Nanobody substitutions against flagellar assembly factor FliW

The target was flagellar assembly factor FliW from Desulfovibrionaceae: MTRLGEREISTDAILHFPRGLVGLEDKRVFTLLPVREGDSPFLLLQCVTDPGLGLLVADPYSFLDDYDVKIENPDRKALKVGNIRQLAILVTVTIPQDKPEDTTLNLQGPIVINTETKIGLQIPQTEAGYPTHFRPIGS

The starting nanobody, numbered sequentially along its chain, was: QLQLVESGGGLVQAGGSLRLSCTASGSYFIGGWFRQGPGKEREFVAVINNSGGRKYYVDSVKGRFTISRDNAKNTLYLQMNSLKSEDTAVYYCAAFRLDGPSVKVYWGKGTRVTVSS

All structures and binding outcomes described here were computed, and none were measured.

Round 1 put leucine in place of the binder's Ile30, and the predicted outcome for engagement of FliW was a loss. Ile30 had rested against the target's Thr31, whereas the leucine variant could not be placed reliably on the target. The two side chains are the same size, so the branching of isoleucine near the backbone may have mattered. The starting design remained the parent sequence.

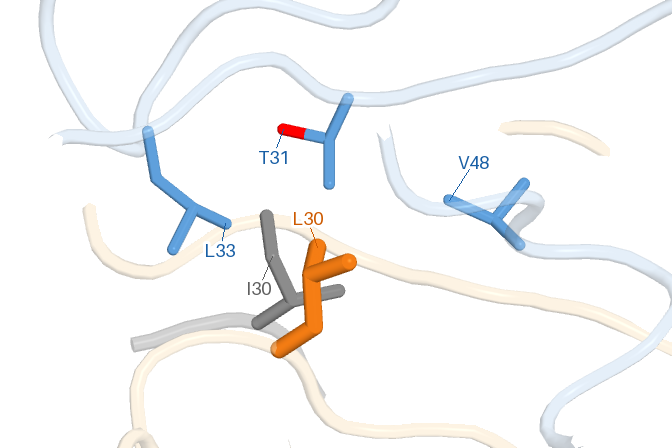
Leucine in place of Ile30, with the old side chain in gray, the new one in orange and the target's Thr31, Leu33 and Val48 in blue. Here and below, any dashes link polar atoms that lie close in one sampled model; the text counts only contacts that most of the models share.

In round 2, with lysine in place of the binder's Val103, predicted binding improved greatly. The valine had lain against the target's Leu33 and Leu44, but the lysine found no lasting partner. Instead, the neighbouring binder residue Lys104 gained contact with the target's Leu44 and Gln46, while the binder's Arg54 and Leu98 lost contact with the target's Ile14 and Pro34, respectively. The benefit may therefore have come from the loop settling differently. This variant became the parent sequence.

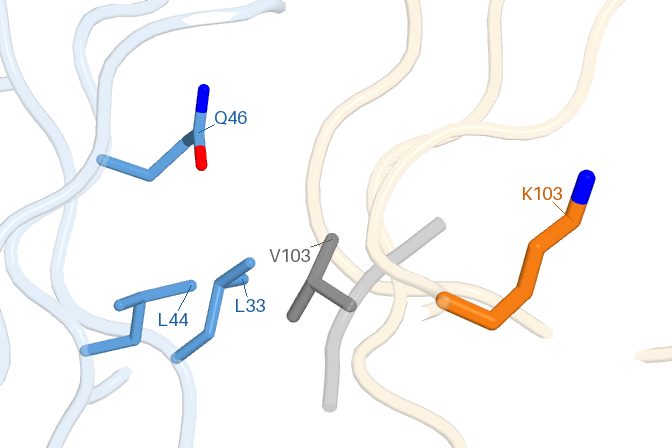
Lysine in place of Val103, shown with the target's Leu33, Leu44 and Gln46.

Round 3 tried threonine in place of the binder's Asn49, a change that hurt modelled binding. The asparagine had formed a hydrogen bond to the backbone of the target's Asp12 and touched both Asp12 and Ile14. Threonine kept those neighbours and added Ala13 but lacked the bond, and the binder's Arg54 came close to the target's similarly charged Lys118. Either effect could have contributed in this parent, and the substitution was dropped.

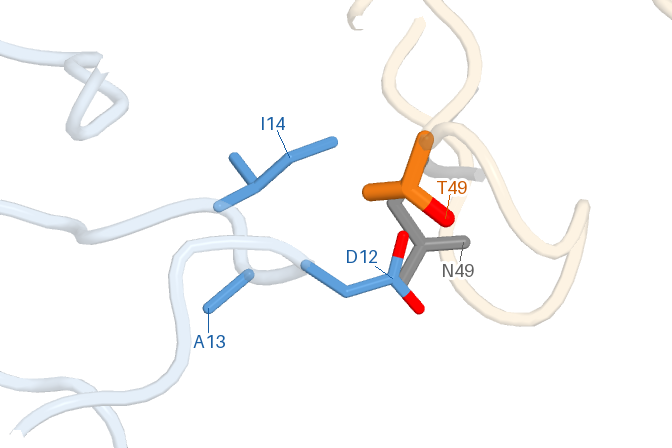
Threonine in place of Asn49, shown with the target's Asp12, Ala13 and Ile14.

Round 4 combined lysine in place of the binder's Ser51 with methionine in place of Phe96, and the expected strength of binding shrank sharply. Ser51 had hydrogen-bonded to the target's Asp12 through both backbone and side chain, and Phe96 had sat against the target's Gln46, Val48 and Pro51. The variant had no dependable bound arrangement and was discarded. A small polar group and a rigid aromatic ring were lost together, so neither substitution could be blamed alone.

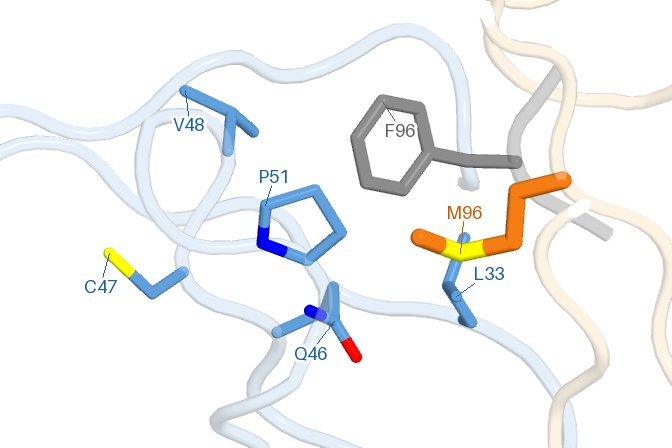
Methionine in place of Phe96, shown with the target's Leu33, Gln46, Cys47, Val48 and Pro51.

Round 5 placed serine at the position of the binder's Lys104, and the computed call was better. The lysine had leaned on the target's Leu44, Gln46 and Gly52, whereas serine made a hydrogen bond to Gln46. A short polar side chain with a specific partner apparently suited this spot more than a long charged one. Ser104 joined Lys103 in the parent sequence.

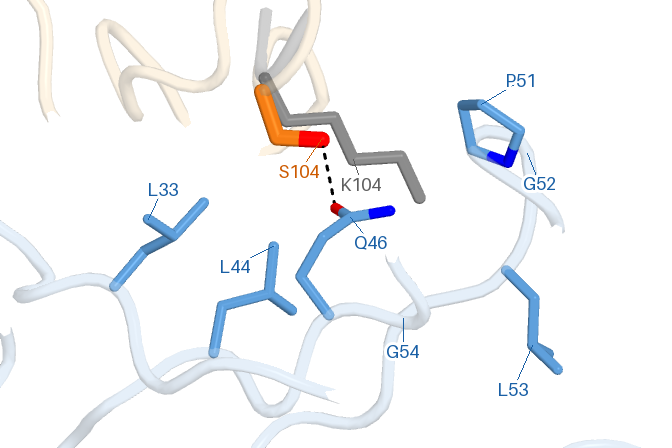
Serine in place of Lys104, with surrounding target residues including Leu44, Gln46 and Gly52.

In round 6, isoleucine in place of the binder's Leu98 brought a decline in predicted affinity from the parent sequence. Leucine had covered the target's hydrophobic Leu33, Pro34, Val35 and Leu44. Isoleucine no longer reached Pro34, although the binder's Asn49 gained a hydrogen bond to the target's Asp12. The patch seemed to select for shape as well as hydrophobicity, and Leu98 stayed.

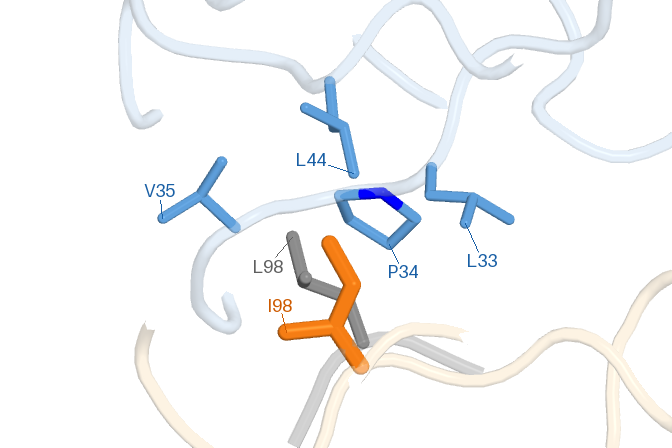
Isoleucine in place of Leu98, shown with the target's Leu33, Pro34, Val35 and Leu44.

Round 7 put lysine in place of the binder's Arg97, and the modelled outcome for target engagement was a loss. Both side chains only grazed the target's Leu33, and both carry a positive charge. The contacts did not explain the result, and the parent sequence was kept.

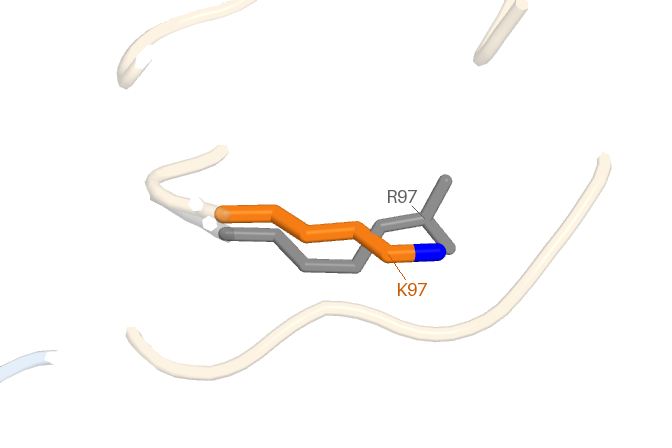
Lysine in place of Arg97, with no target residue near enough to be drawn.

In round 8, with tryptophan in place of the same Arg97, predicted binding deteriorated. Where arginine had brushed the target's Leu33, tryptophan lay against the target's Arg36. An aromatic ring can pair favorably with an arginine, but this contact brought no net gain. Taken with the lysine result, this suggested a role particular to Arg97, perhaps in shaping the binder's own loop, and it was retained.

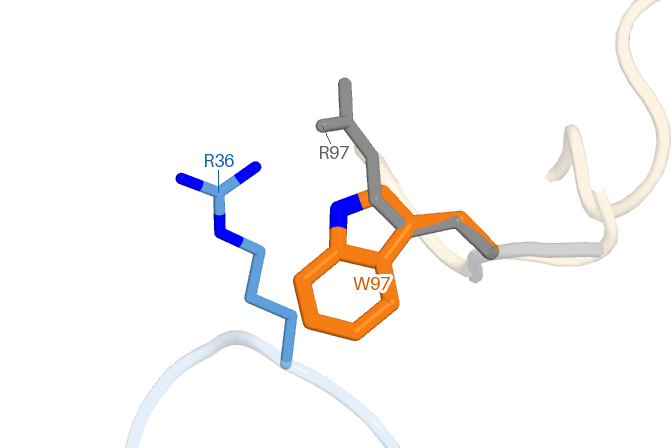
Tryptophan in place of Arg97, shown with the target's Arg36.

Round 9 paired asparagine in place of the binder's Arg54 with aspartate in place of Phe96, and the computed strength of binding fell steeply. Arg54 had touched the target's Lys118, while Phe96 had nestled among the target's Leu33, Gln46, Val48 and Pro51. No trustworthy complex emerged, and the pair was dropped. Burying a carboxylate in that largely nonpolar site would probably be costly, although this round did not separate the two substitutions.

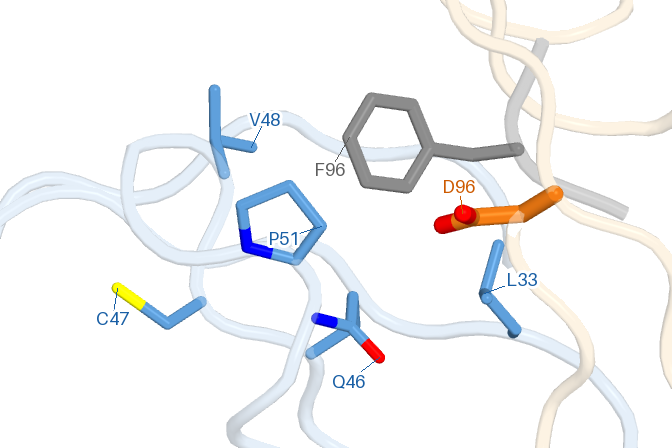
Aspartate in place of Phe96, shown with the target's Leu33, Gln46, Cys47, Val48 and Pro51.

Round 10 tried isoleucine in place of the binder's Asn49, and the prediction was far worse. Isoleucine touched the target's Asp12, Ile14 and Thr31, but its side chain could not replace the hydrogen bond to the Asp12 backbone. The binder shifted, so that its Asn50 and Ser51 lost their backbone hydrogen bonds to Asp12 and its Ile30 left Thr31. New contacts from the binder's Arg54 to Asp12, and from its Lys103 to the backbone of the target's Pro51, did not compensate. A bulky nonpolar residue here appeared to unsettle the whole polar cluster, and Asn49 stayed.

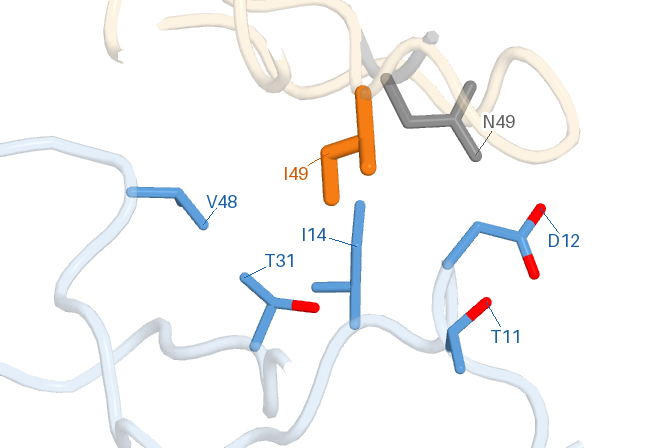
Isoleucine in place of Asn49, with the old binder laid onto the new pose beside the target's Thr11, Asp12, Ile14, Thr31 and Val48.

In round 11, isoleucine in place of the binder's Phe96 and lysine in place of Ser104 gave a large decline in predicted affinity from the parent sequence. The substitutions removed the ring that met the target's Leu33, Gln46, Val48 and Pro51, along with the hydroxyl that bonded to Gln46. The variant's position on FliW was uncertain, and it was set aside. Earlier parents had been placed on the target with Lys104, so the loss of Phe96 was the likelier main cause, though it was not isolated.

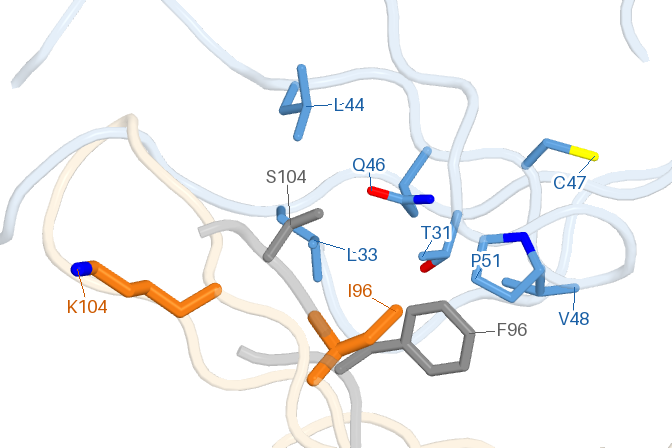
Isoleucine in place of Phe96 and lysine in place of Ser104, with the variant laid onto the earlier design's pose near target residues including Leu33, Gln46, Val48 and Pro51.

Round 12 put serine in place of the binder's Arg54 and phenylalanine in place of Pro101, and the predicted outcome for engagement of FliW was a large improvement. Position 54 exchanged contact with the target's Lys118 for contact with its Ile14. Pro101 had had no consistent partner, but phenylalanine reached the target's Val35, Phe42 and Leu56. Covering that hydrophobic patch and removing a positive charge near Lys118 were both plausible benefits, and their shares could not be separated. Both substitutions entered the parent sequence.

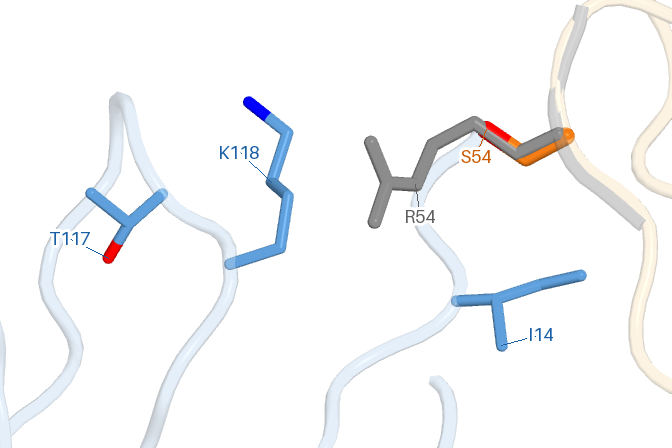
Serine in place of Arg54, shown with the target's Ile14, Thr117 and Lys118.

In round 13, with aspartate in place of the binder's Gly100, modelled binding remained comparable. Neither residue kept up any contact with FliW. The binder's Phe101 gained the target's Leu43 as a neighbour, while its Ser54 lost the target's Ile14. The position seemed to tolerate the charge without using it, and the substitution was not carried forward.

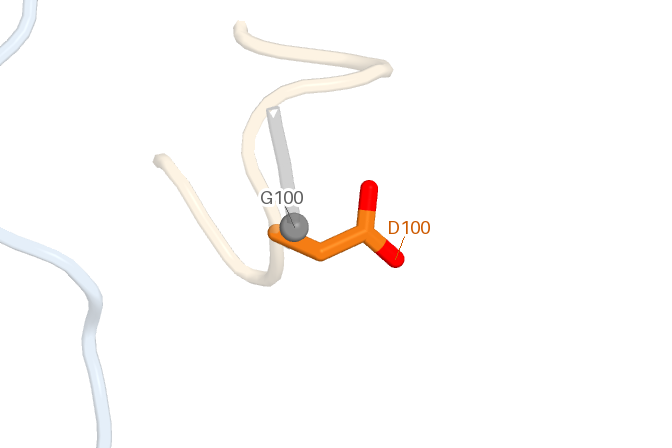
Aspartate in place of Gly100, with no target residue within drawing range.

Round 14 combined threonine in place of the binder's Asn49 with serine in place of Gly53, and the expected strength of binding persisted. Threonine again touched the target's Asp12, Ala13 and Ile14 without the backbone hydrogen bond, and serine just reached Asp12 where glycine had made no stable contact. The binder's Ser54 lost Ile14, and its Asp99 lost a salt bridge to the target's Arg36. Ser53 or the newer parent may have offset the cost seen in round 3, but the contacts did not show how. Neither substitution was kept.

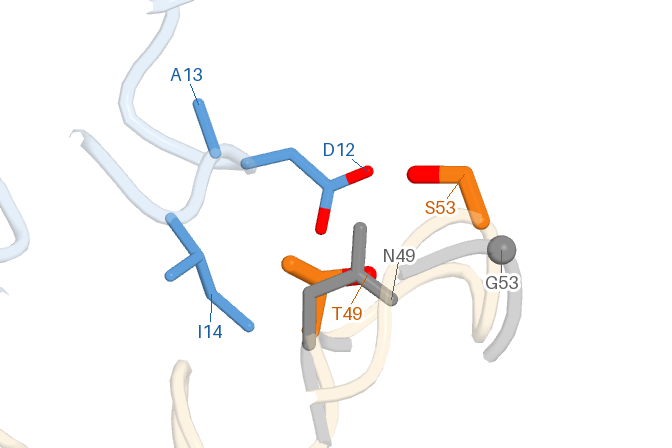
Threonine in place of Asn49 and serine in place of Gly53, shown with the target's Asp12, Ala13 and Ile14.

Round 15 tried isoleucine in place of the binder's Val47, and the computed call was worse. Valine had rested on the target's Val48, and isoleucine touched the target's Ile14 as well. The extra methyl group may have crowded an already close fit, and Val47 stayed.

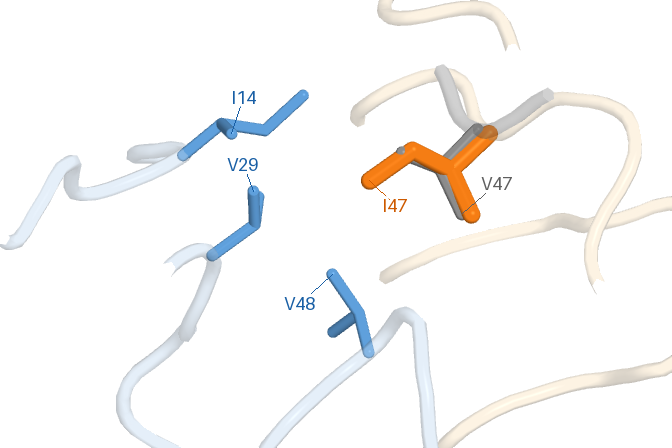
Isoleucine in place of Val47, shown with the target's Ile14, Val29 and Val48.

The best design was the parent sequence from round 12, carrying Ser54, Phe101, Lys103 and Ser104. It had a confidently modelled interface and was predicted to bind far better than the starting nanobody.

Its sequence was: QLQLVESGGGLVQAGGSLRLSCTASGSYFIGGWFRQGPGKEREFVAVINNSGGSKYYVDSVKGRFTISRDNAKNTLYLQMNSLKSEDTAVYYCAAFRLDGFSKSVYWGKGTRVTVSS

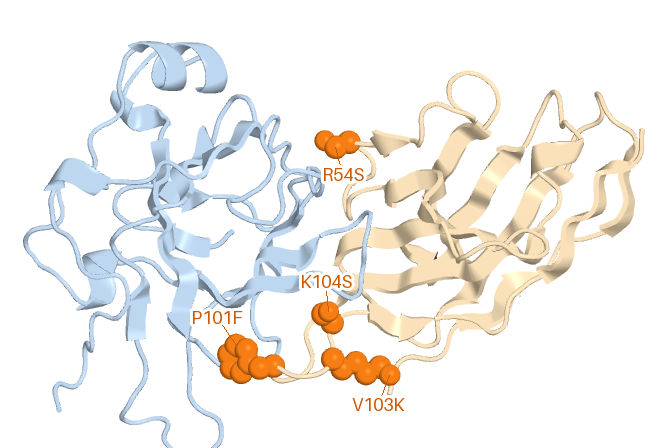
The whole final complex, with FliW in pale blue, the nanobody in pale orange and the side chains that differ from the start as orange spheres.

Overall, the predictions favored well-shaped hydrophobic side chains on the binder's long loop. Phe96 met the target's Leu33, Gln46, Val48 and Pro51, and Leu98 covered the target's Leu33 to Val35 and Leu44. Phe101, introduced together with the small Ser54, reached the target's Val35, Phe42 and Leu56. Around this core, the predictions favored lysine over valine at binder position 103 and short hydrogen-bonding residues, with Ser104 facing the target's Gln46 and with Asn49, Asn50 and Ser51 holding the target's Asp12.

The predictions disfavored isoleucine at binder position 49, lysine or tryptophan at 97, and every variant lacking Phe96, although each of the latter carried a second substitution. Even conservative aliphatic swaps at the binder's Ile30, Val47 and Leu98 lowered predicted binding, so the favored side chains at those positions were the original ones.